Q: The target is a bacterial death-on-curing family toxin from a type II toxin-antitoxin system: MKEPRWVPDQAVIAIHDELIAEHEGDSGLRDPGLLAASLARPKNVFTYTDNATLCDLAAAYAFGLAKNHAFVDGNKRIALAVIDVFLPSTARRLTPNSWNRC

The starting minibinder is: MEKISEETIEEIIKELKKAPDDPEAKYAKAVELMKKLKLPDPKKPLLAALLFLYDETDDEEEKKEILETALKIANR

The two are predicted to dock like this:
């Protein structure tokens, strides 16, 4: 497959700030290294897995962000938001149909 | 194409809770459980990740959001 548009690290942080503002909680980034590792996981899947699909890469985003707990709060919410941004059907807007591209 | 029910997802979560508390083991178990479903194969890795998230959260609002996302993906 063609290399997809990755979600930039700074975009993930900005989205997380918005989610915390919307849902209450601590906006802190506990471990920048774990965030970097989380965001590297789908790039490694793309590089080392033959025939990886966009859903494989989204799964890697979601799993890495959820298990590493790089943020103080909102780790599951950021995982959901990032896969919605990553899947091509959502460009700059979140929609209920973003994962239909799988 | 078969639709996946909320009941089916809850049954899978019960089996997932029996796995060791290691995140990689839980995710691997979720992937294994997805193989038993009659879904298009490309959806299974993402659904496994969503069920892992569901199992890891204690917040009922977050659980609801995760479940809604999983059902949309499973049934689309």
């Amino acid at each position: 497959m063609k290399e997809p548009r990755w979600v930039p690290d700074q975009a993930v942080i900005a989205i997380h700030d918005e989610l915390i503002a919307e849902h209450e909680g601590d906006s802190g980034l506990r471990d920048p290294g774990l965030l970097a590792a989380s965001l590297a996981r789908p790039k490694n899947v793309f590089t080392y897995t033959d025939n990886a699909t966009l859903c494989d890469l989204a799964a890697a985003y979601a799993f890495g962000l959820a298990k590493n707990h790089a943020f103080v709060d909102g780790n599951k919410r950021i995982a959901l938001a990032v896969i919605d941004v990553f899947l091509p059907s959502t460009a700059r807007r979140l929609t209920p149909n973003s994962w239909n591209r799988c | 194409m078969e639709k996946i029910s909320e009941e089916t997802i809850e049954e899978i979560i019960k089996e997932l809770k029996k796995a060791p508390d290691d995140p990689e083991a839980k995710y691997a178990k979720a992937v294994e459980l997805m193989k038993k479903l009659k879904l298009p194969d490309p959806k299974k890795p993402l659904l496994a990740a969503l069920l892992f998230l569901y199992d890891e959260t204690d917040d009922e609002e977050e659980k609801k959001e995760i479940l809604e996302t999983a059902l949309k993906i499973a049934n689309r």

A: All structures and binding effects here come from model predictions, not from experiments.

Q: What does I73R do in the binder's fourth helix?

A: Ile73 has no contacts to point to, since the starting design cannot be placed reliably on the target. The mutant is predicted to bind far better and becomes the baseline, the best design so far. Arg73 forms a salt bridge with the target's Asp84, lies against its Cys102 and hydrogen-bonds to that residue's backbone. These directional interactions probably anchor the binder in one orientation.

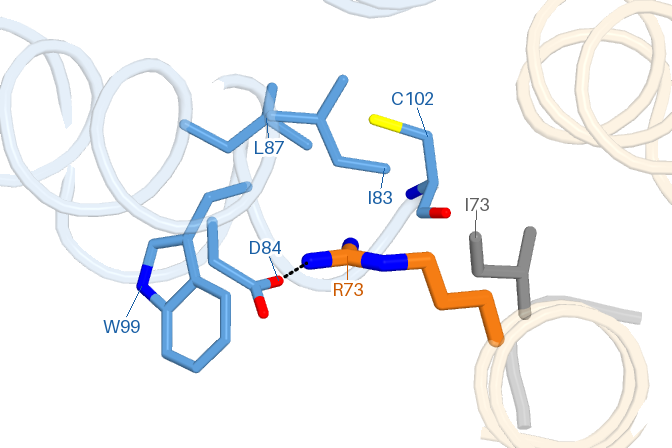
I73R near the target's Asp84 and Cys102, with the old side chain gray, the new one orange and target residues blue. The close-ups each come from a single predicted structure, whose polar contacts are dashed; the text goes by what most predictions agree on, which may be fewer bonds.

Q: What about I66T, in the same helix?

A: Ile66 rests against the target's Lys76. The mutation is predicted to be highly damaging. Thr66 only grazes the target's Leu80, suggesting that a smaller, polar side chain cannot supply the hydrophobic packing needed here.

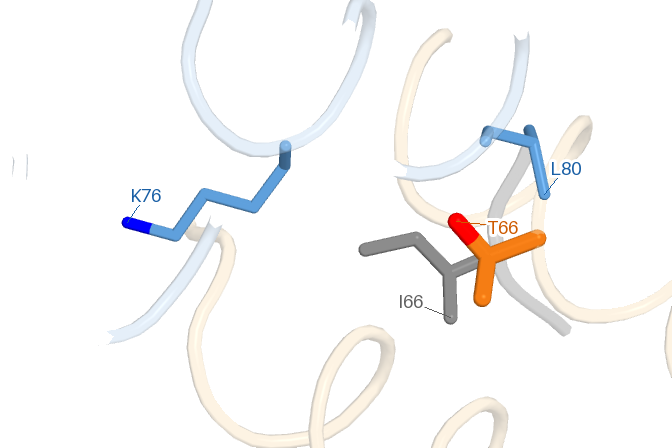
I66T with the target's Lys76 and Leu80.

Q: How does Y27F fare in helix 2?

A: Tyr27 packs against the target's Phe63. This mutant is a poorer predicted binder. Phe27 keeps that contact and binder Glu56 gains a salt bridge to target Lys76, but binder Leu46 loses target Ala59 and Cys102. Removing the hydroxyl may shift how the binder sits.

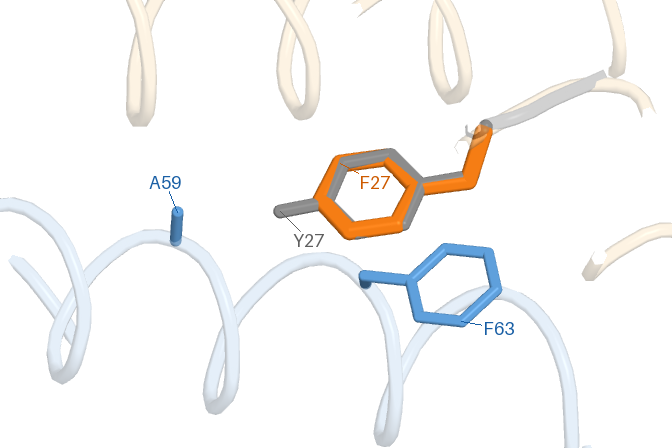
Y27F beside the target's Ala59 and Phe63.

Q: And E62M, in helix 4?

A: Glu62 lies against the target's Arg77 and forms a salt bridge with it. The mutant is far inferior by the score. Met62 touches target Lys76 and Arg77 but has no charge to pair with either. Binder Asp59 picks up a bridge to Arg77 and helix 3 gains packing, while binder Arg73 loses its packing with target Cys102. The original charge pair seems hard to replace.

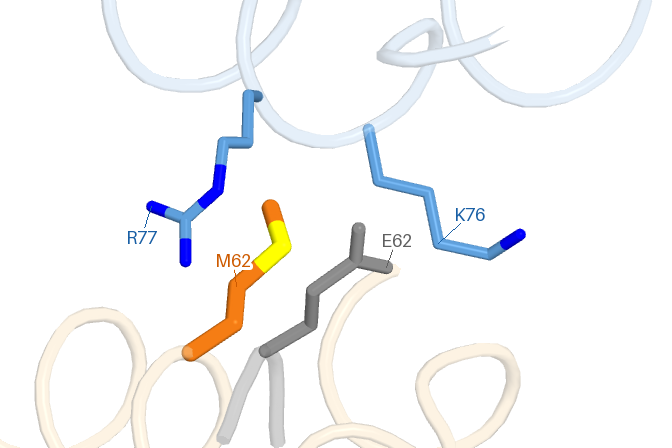
E62M with the target's Lys76 and Arg77.

Q: What happens with K43Y, in helix 3?

A: Lys43 leans on the target's Arg101. Predicted binding is much worse, and the binder no longer has a dependable placement. A rigid ring may not fit where a flexible chain did, though there are no contacts to confirm this.

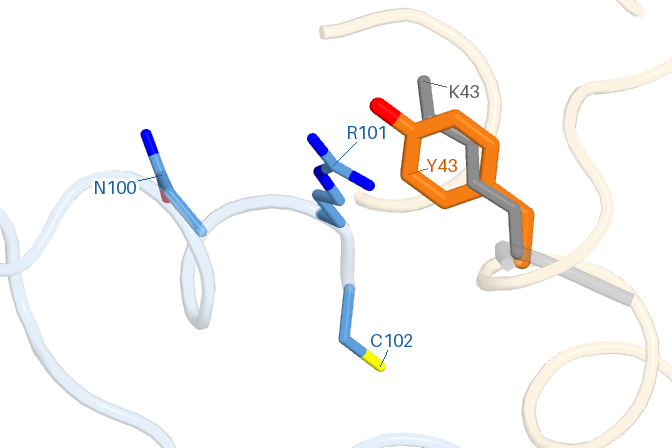
K43Y near the target's Asn100, Arg101 and Cys102.

Q: What does Y27E do?

A: It replaces the tyrosine ring that meets the target's Phe63, and is predicted to be very damaging. Glu27 still touches Phe63 and forms salt bridges with target Arg41 and Lys67. However, binder Pro23 and Glu24 both lose Phe63, and Glu24 loses its own bridge to Arg41. The new acid may displace its neighbors more than it adds to them.

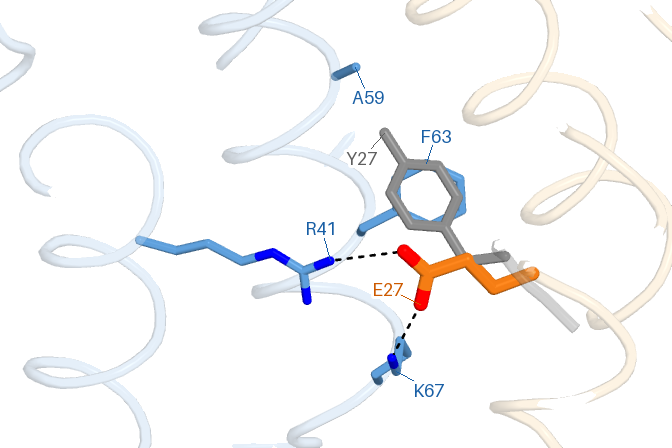
Y27E among the target's Arg41, Phe63 and Lys67.

Q: How about E56M, in helix 3?

A: Glu56 only brushes the target's Lys76. The mutant is a much poorer predicted binder, with no reliable binding position. So light a contact hardly explains this, although the negative charge may matter near the target's lysines.

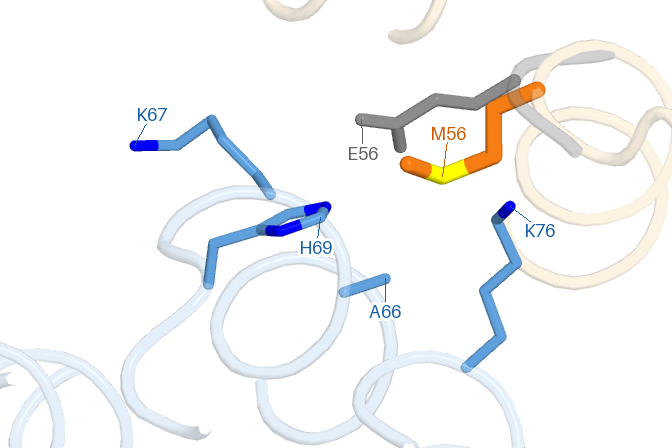
E56M near the target's Lys67, His69 and Lys76.

Q: And E56F, at the same position?

A: The same faintly touching glutamate gives way to a ring. This too is predicted to bind far worse, and its placement is uncertain. Both a flexible and an aromatic hydrophobic residue fare badly, which suggests a preference for polarity or charge.

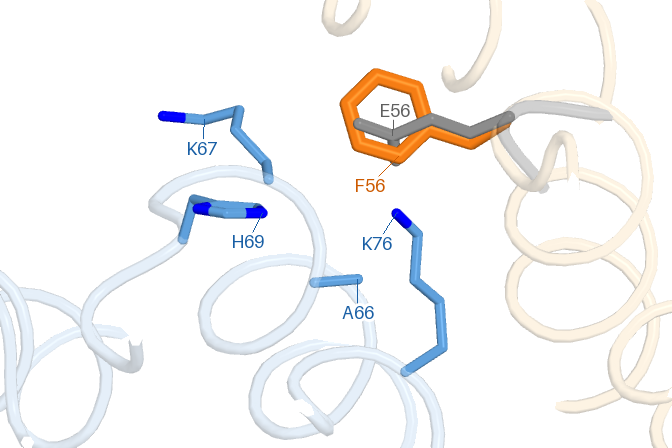
E56F near the target's Lys67, His69 and Lys76.

Q: What comes of P42L, near the start of helix 3?

A: Pro42 makes glancing contact with the target's Cys55, Arg101 and Cys102. The mutant is inferior by the score. Leu42 packs against target Thr53, Cys55 and Arg101, and binder Glu56 gains a bridge to target Lys76. The added contacts do not explain the decline; perhaps a greasy side chain is ill suited to this partly polar spot.

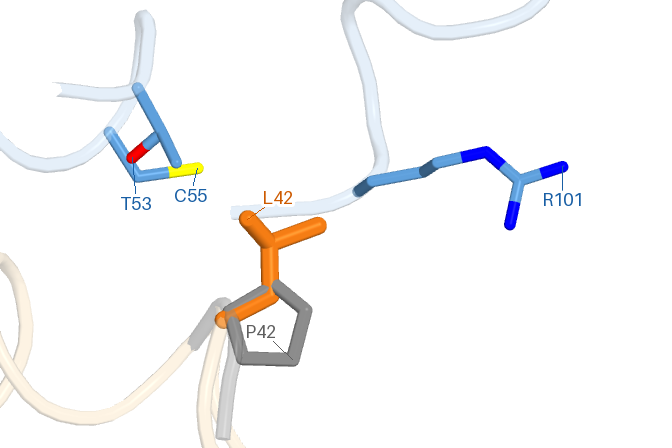
P42L with the target's Thr53, Cys55 and Arg101.

Q: What about F52W, further along that helix?

A: Phe52 sits against the target's Phe63 and Lys67. The mutation is predicted to be severely damaging. Trp52 keeps both and adds target Ala66, but binder Leu53 moves from Ala66 to target Lys76, and binder Lys43 and Glu62 lose packing with the target's arginines. The larger ring probably nudges the interface out of register.

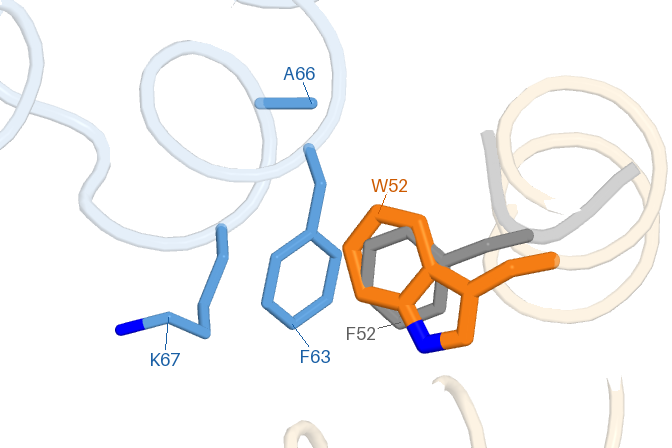
F52W against the target's Phe63, Ala66 and Lys67.

Q: How does P45V fare?

A: Pro45, also in helix 3, touches the target's Asp56. The mutant is predicted to bind much worse, and no trustworthy arrangement emerges. Valine's branched side chain may suit neither the helix nor the nearby acid, but the cause is uncertain.

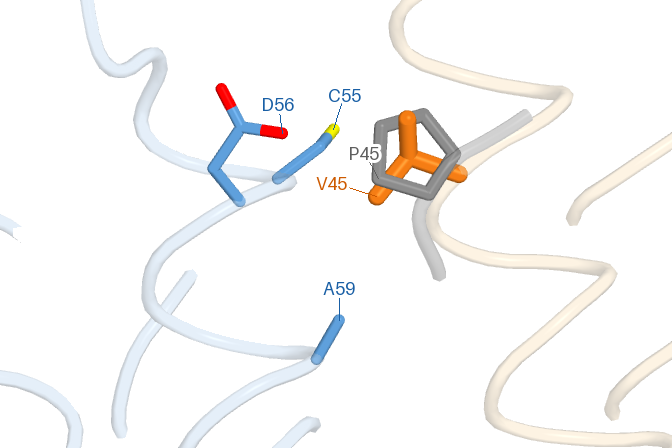
P45V near the target's Cys55, Asp56 and Ala59.

Q: What if K43E, L46P and L53F come together in helix 3?

A: Lys43 contacts target Arg101, Leu46 nestles among target Ala58, Ala59, Ile83 and Cys102, and Leu53 meets target Ala66. The combination is far inferior by the score and cannot be positioned reliably. Proline could disrupt both the helix and its hydrophobic packing, but no single mutation can be blamed.

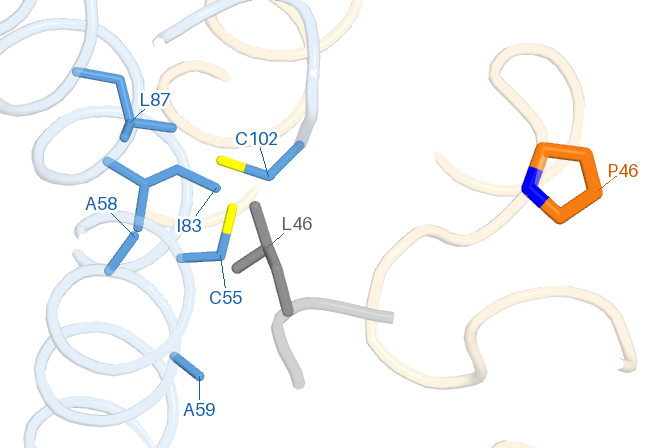
L46P overlaid on the baseline's pose, near the target's Ala58, Ala59, Ile83 and Cys102.

Q: And A49M with F52L and E56D?

A: Along helix 3, Ala49 touches target Ala59, Phe52 meets target Phe63 and Lys67, and Glu56 skims target Lys76. This is a far poorer predicted binder, without a settled placement. Crowding at 49, loss of the ring at 52 or the shorter acid at 56 could each contribute.

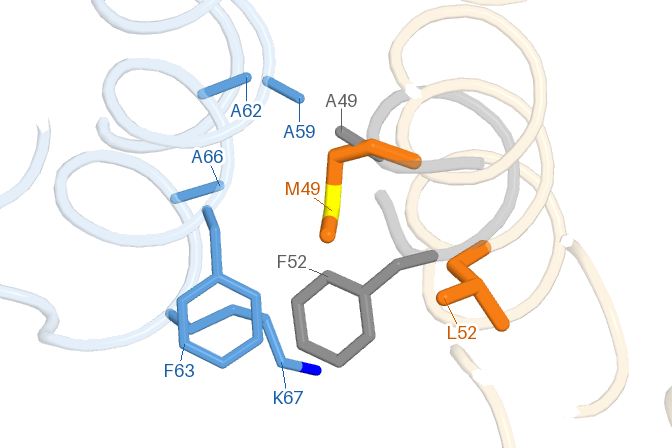
A49M and F52L near the target's Ala59, Phe63 and Lys67.

Q: What do A25I, P45Y and R73I do together?

A: Ala25, in helix 2, has no lasting target contact. Pro45 touches target Asp56, and Arg73 holds target Asp84 and Cys102. The set is predicted to be highly damaging, leaving the binding position unresolved. Restoring Ile73 plausibly removes the anchor, although the other mutations may add to the loss.

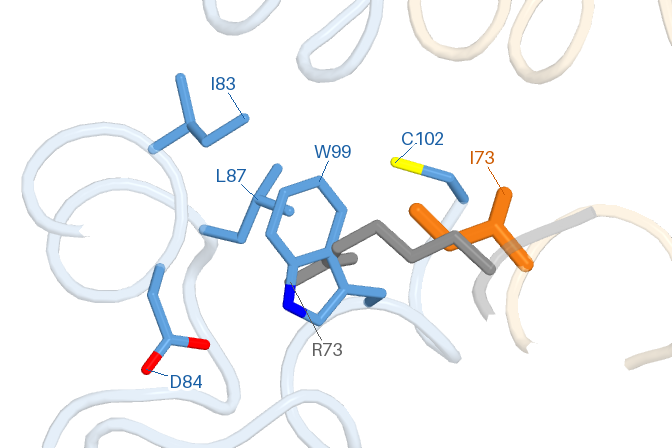
R73I near the target's Asp84 and Cys102.

Q: What about L46T?

A: Leu46 fills the space between the target's Ala58, Ala59, Ile83 and Cys102. The mutant is predicted to bind far worse. Thr46 hydrogen-bonds to the backbone of Cys102 but gives up all that packing, and other contacts rearrange, including binder Arg73's with Cys102. One hydrogen bond apparently cannot make up for a vacated hydrophobic patch.

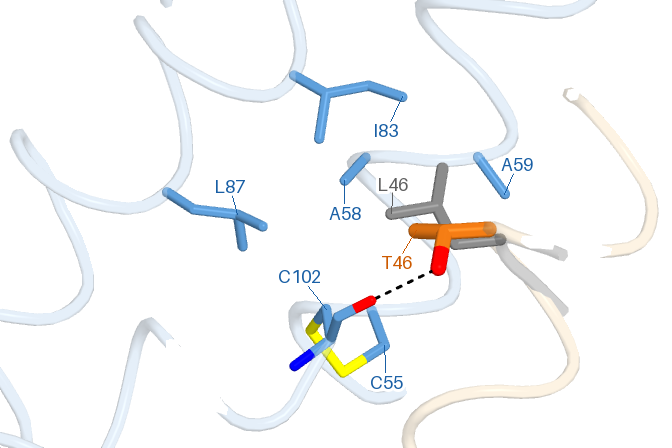
L46T among the target's Ala58, Ala59, Ile83 and Cys102.

Q: How does Y27F fare alongside L37I and L39A?

A: Tyr27 rests on target Phe63, while the loop residues Leu37 and Leu39 have no consistent target contact. The mutant is much inferior by the score, with no dependable placement. Y27F alone costs less, so the loop mutations probably add harm, perhaps by loosening the binder's own fold.

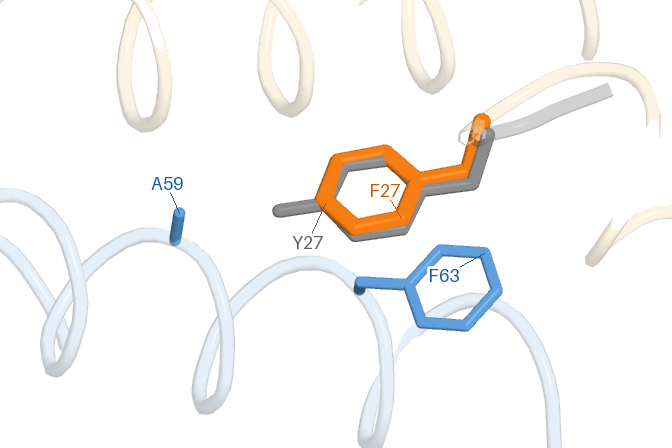
Y27F near the target's Ala59 and Phe63.

Q: What does P42E do?

A: It replaces the proline that grazes target Cys55, Arg101 and Cys102. The mutation is predicted to be advantageous, and this mutant becomes the baseline. Glu42 lies against Arg101. Since leucine makes more contacts here yet fares worse, the benefit likely comes from placing a negative charge beside that arginine.

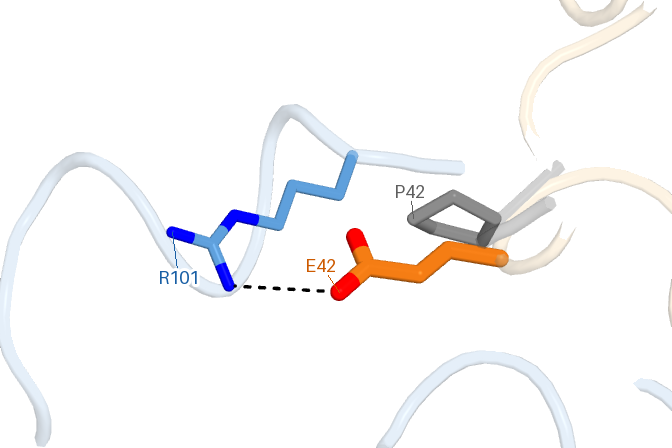
P42E beside the target's Arg101.

Q: What about P45N, L53I and E65P together?

A: Pro45 touches target Asp56, Leu53 meets target Ala66, and Glu65, in helix 4, forms a salt bridge with target Arg77. The mutant is a better predicted binder, so all three mutations enter the baseline. Asn45 hydrogen-bonds to Asp56, Ile53 reaches target Ala62, Ala66 and Lys76, and Pro65 makes no sustained contact. Binder Arg76 gains target Arg101 and the backbone of target Asn100, while binder Glu62, Ile66 and Thr69 lose some packing. The gains in helix 3 may outweigh the lost bridge, but the three effects cannot be separated.

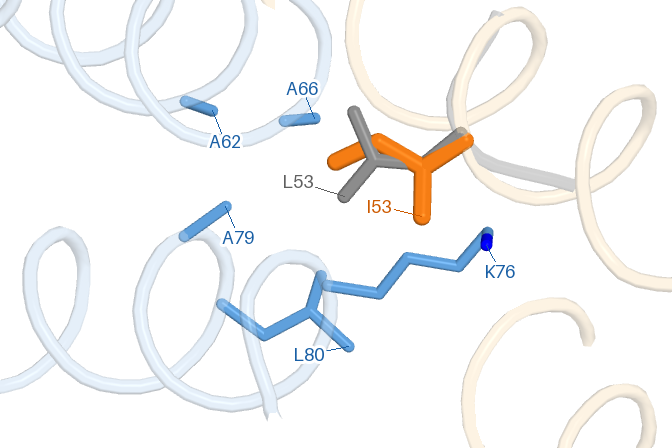
L53I with the target's Ala62, Ala66 and Lys76.

Q: And K3E, near the binder's N-terminus?

A: Lys3 sits in a loop with no regular target contact. The mutation is predicted to be tolerated, with essentially no change, and the baseline stays as it is. Glu3 also stays clear of the target, which probably explains the indifference, though binder Arg76 loses its contacts with target Asn100 and Arg101.

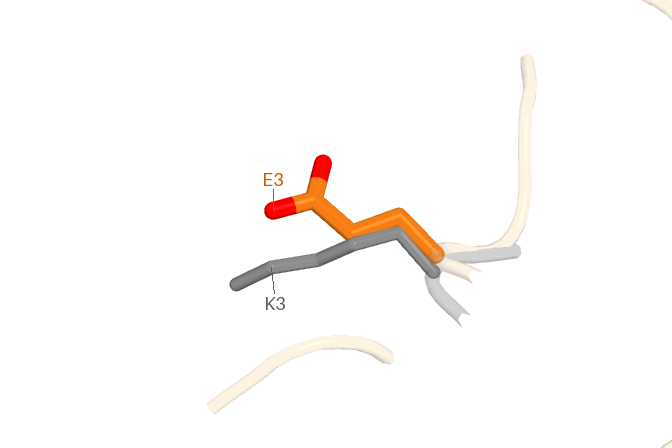
K3E, with no target residue close enough to be drawn.

Q: Which design is best overall?

A: The one carrying I73R, P42E, P45N, L53I and E65P. It is predicted to bind far better than the start, with a confidently modelled interface: MEKISEETIEEIIKELKKAPDDPEAKYAKAVELMKKLKLPDEKKNLLAALLFIYDETDDEEEKKPILETALKRANR

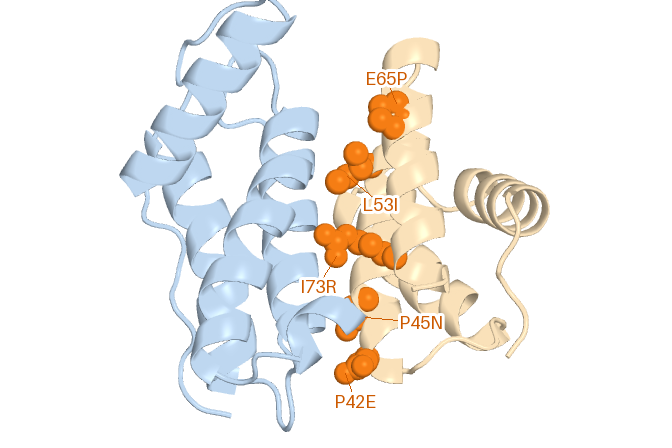
The final complex, with the target pale blue, the binder pale orange and side chains that differ from the start as orange spheres.

Q: What does this target want from a binder?

A: The predictions favor a closely fitted hydrophobic center ringed by complementary charges. In the center, binder Leu46 covers target Ala58, Ala59 and Ile83, while binder Tyr27 and Phe52 meet target Phe63. Binder Ile66 also appears to need its hydrophobic bulk, and ends up against target Leu80. Ala49, Ile53 and the hydrogen-bonding Asn45 complete the face of helix 3, although their individual contributions are not isolated.

Around this, the clearest preference is for binder Arg73, which engages target Asp84 and Cys102. In the final model, binder Glu42 pairs with target Arg101, binder Glu62 with target Arg77, and binder Glu24 with target Arg41 and Lys67. Binder Lys43 and Glu56 seem worth keeping despite their limited contacts.

The predictions disfavor threonine at binder positions 46 and 66, a larger ring at 52, phenylalanine or glutamate at 27, and the hydrophobic replacements tried at 42, 43, 45, 56 and 62. They also caution against adding contacts that displace those already holding the interface together.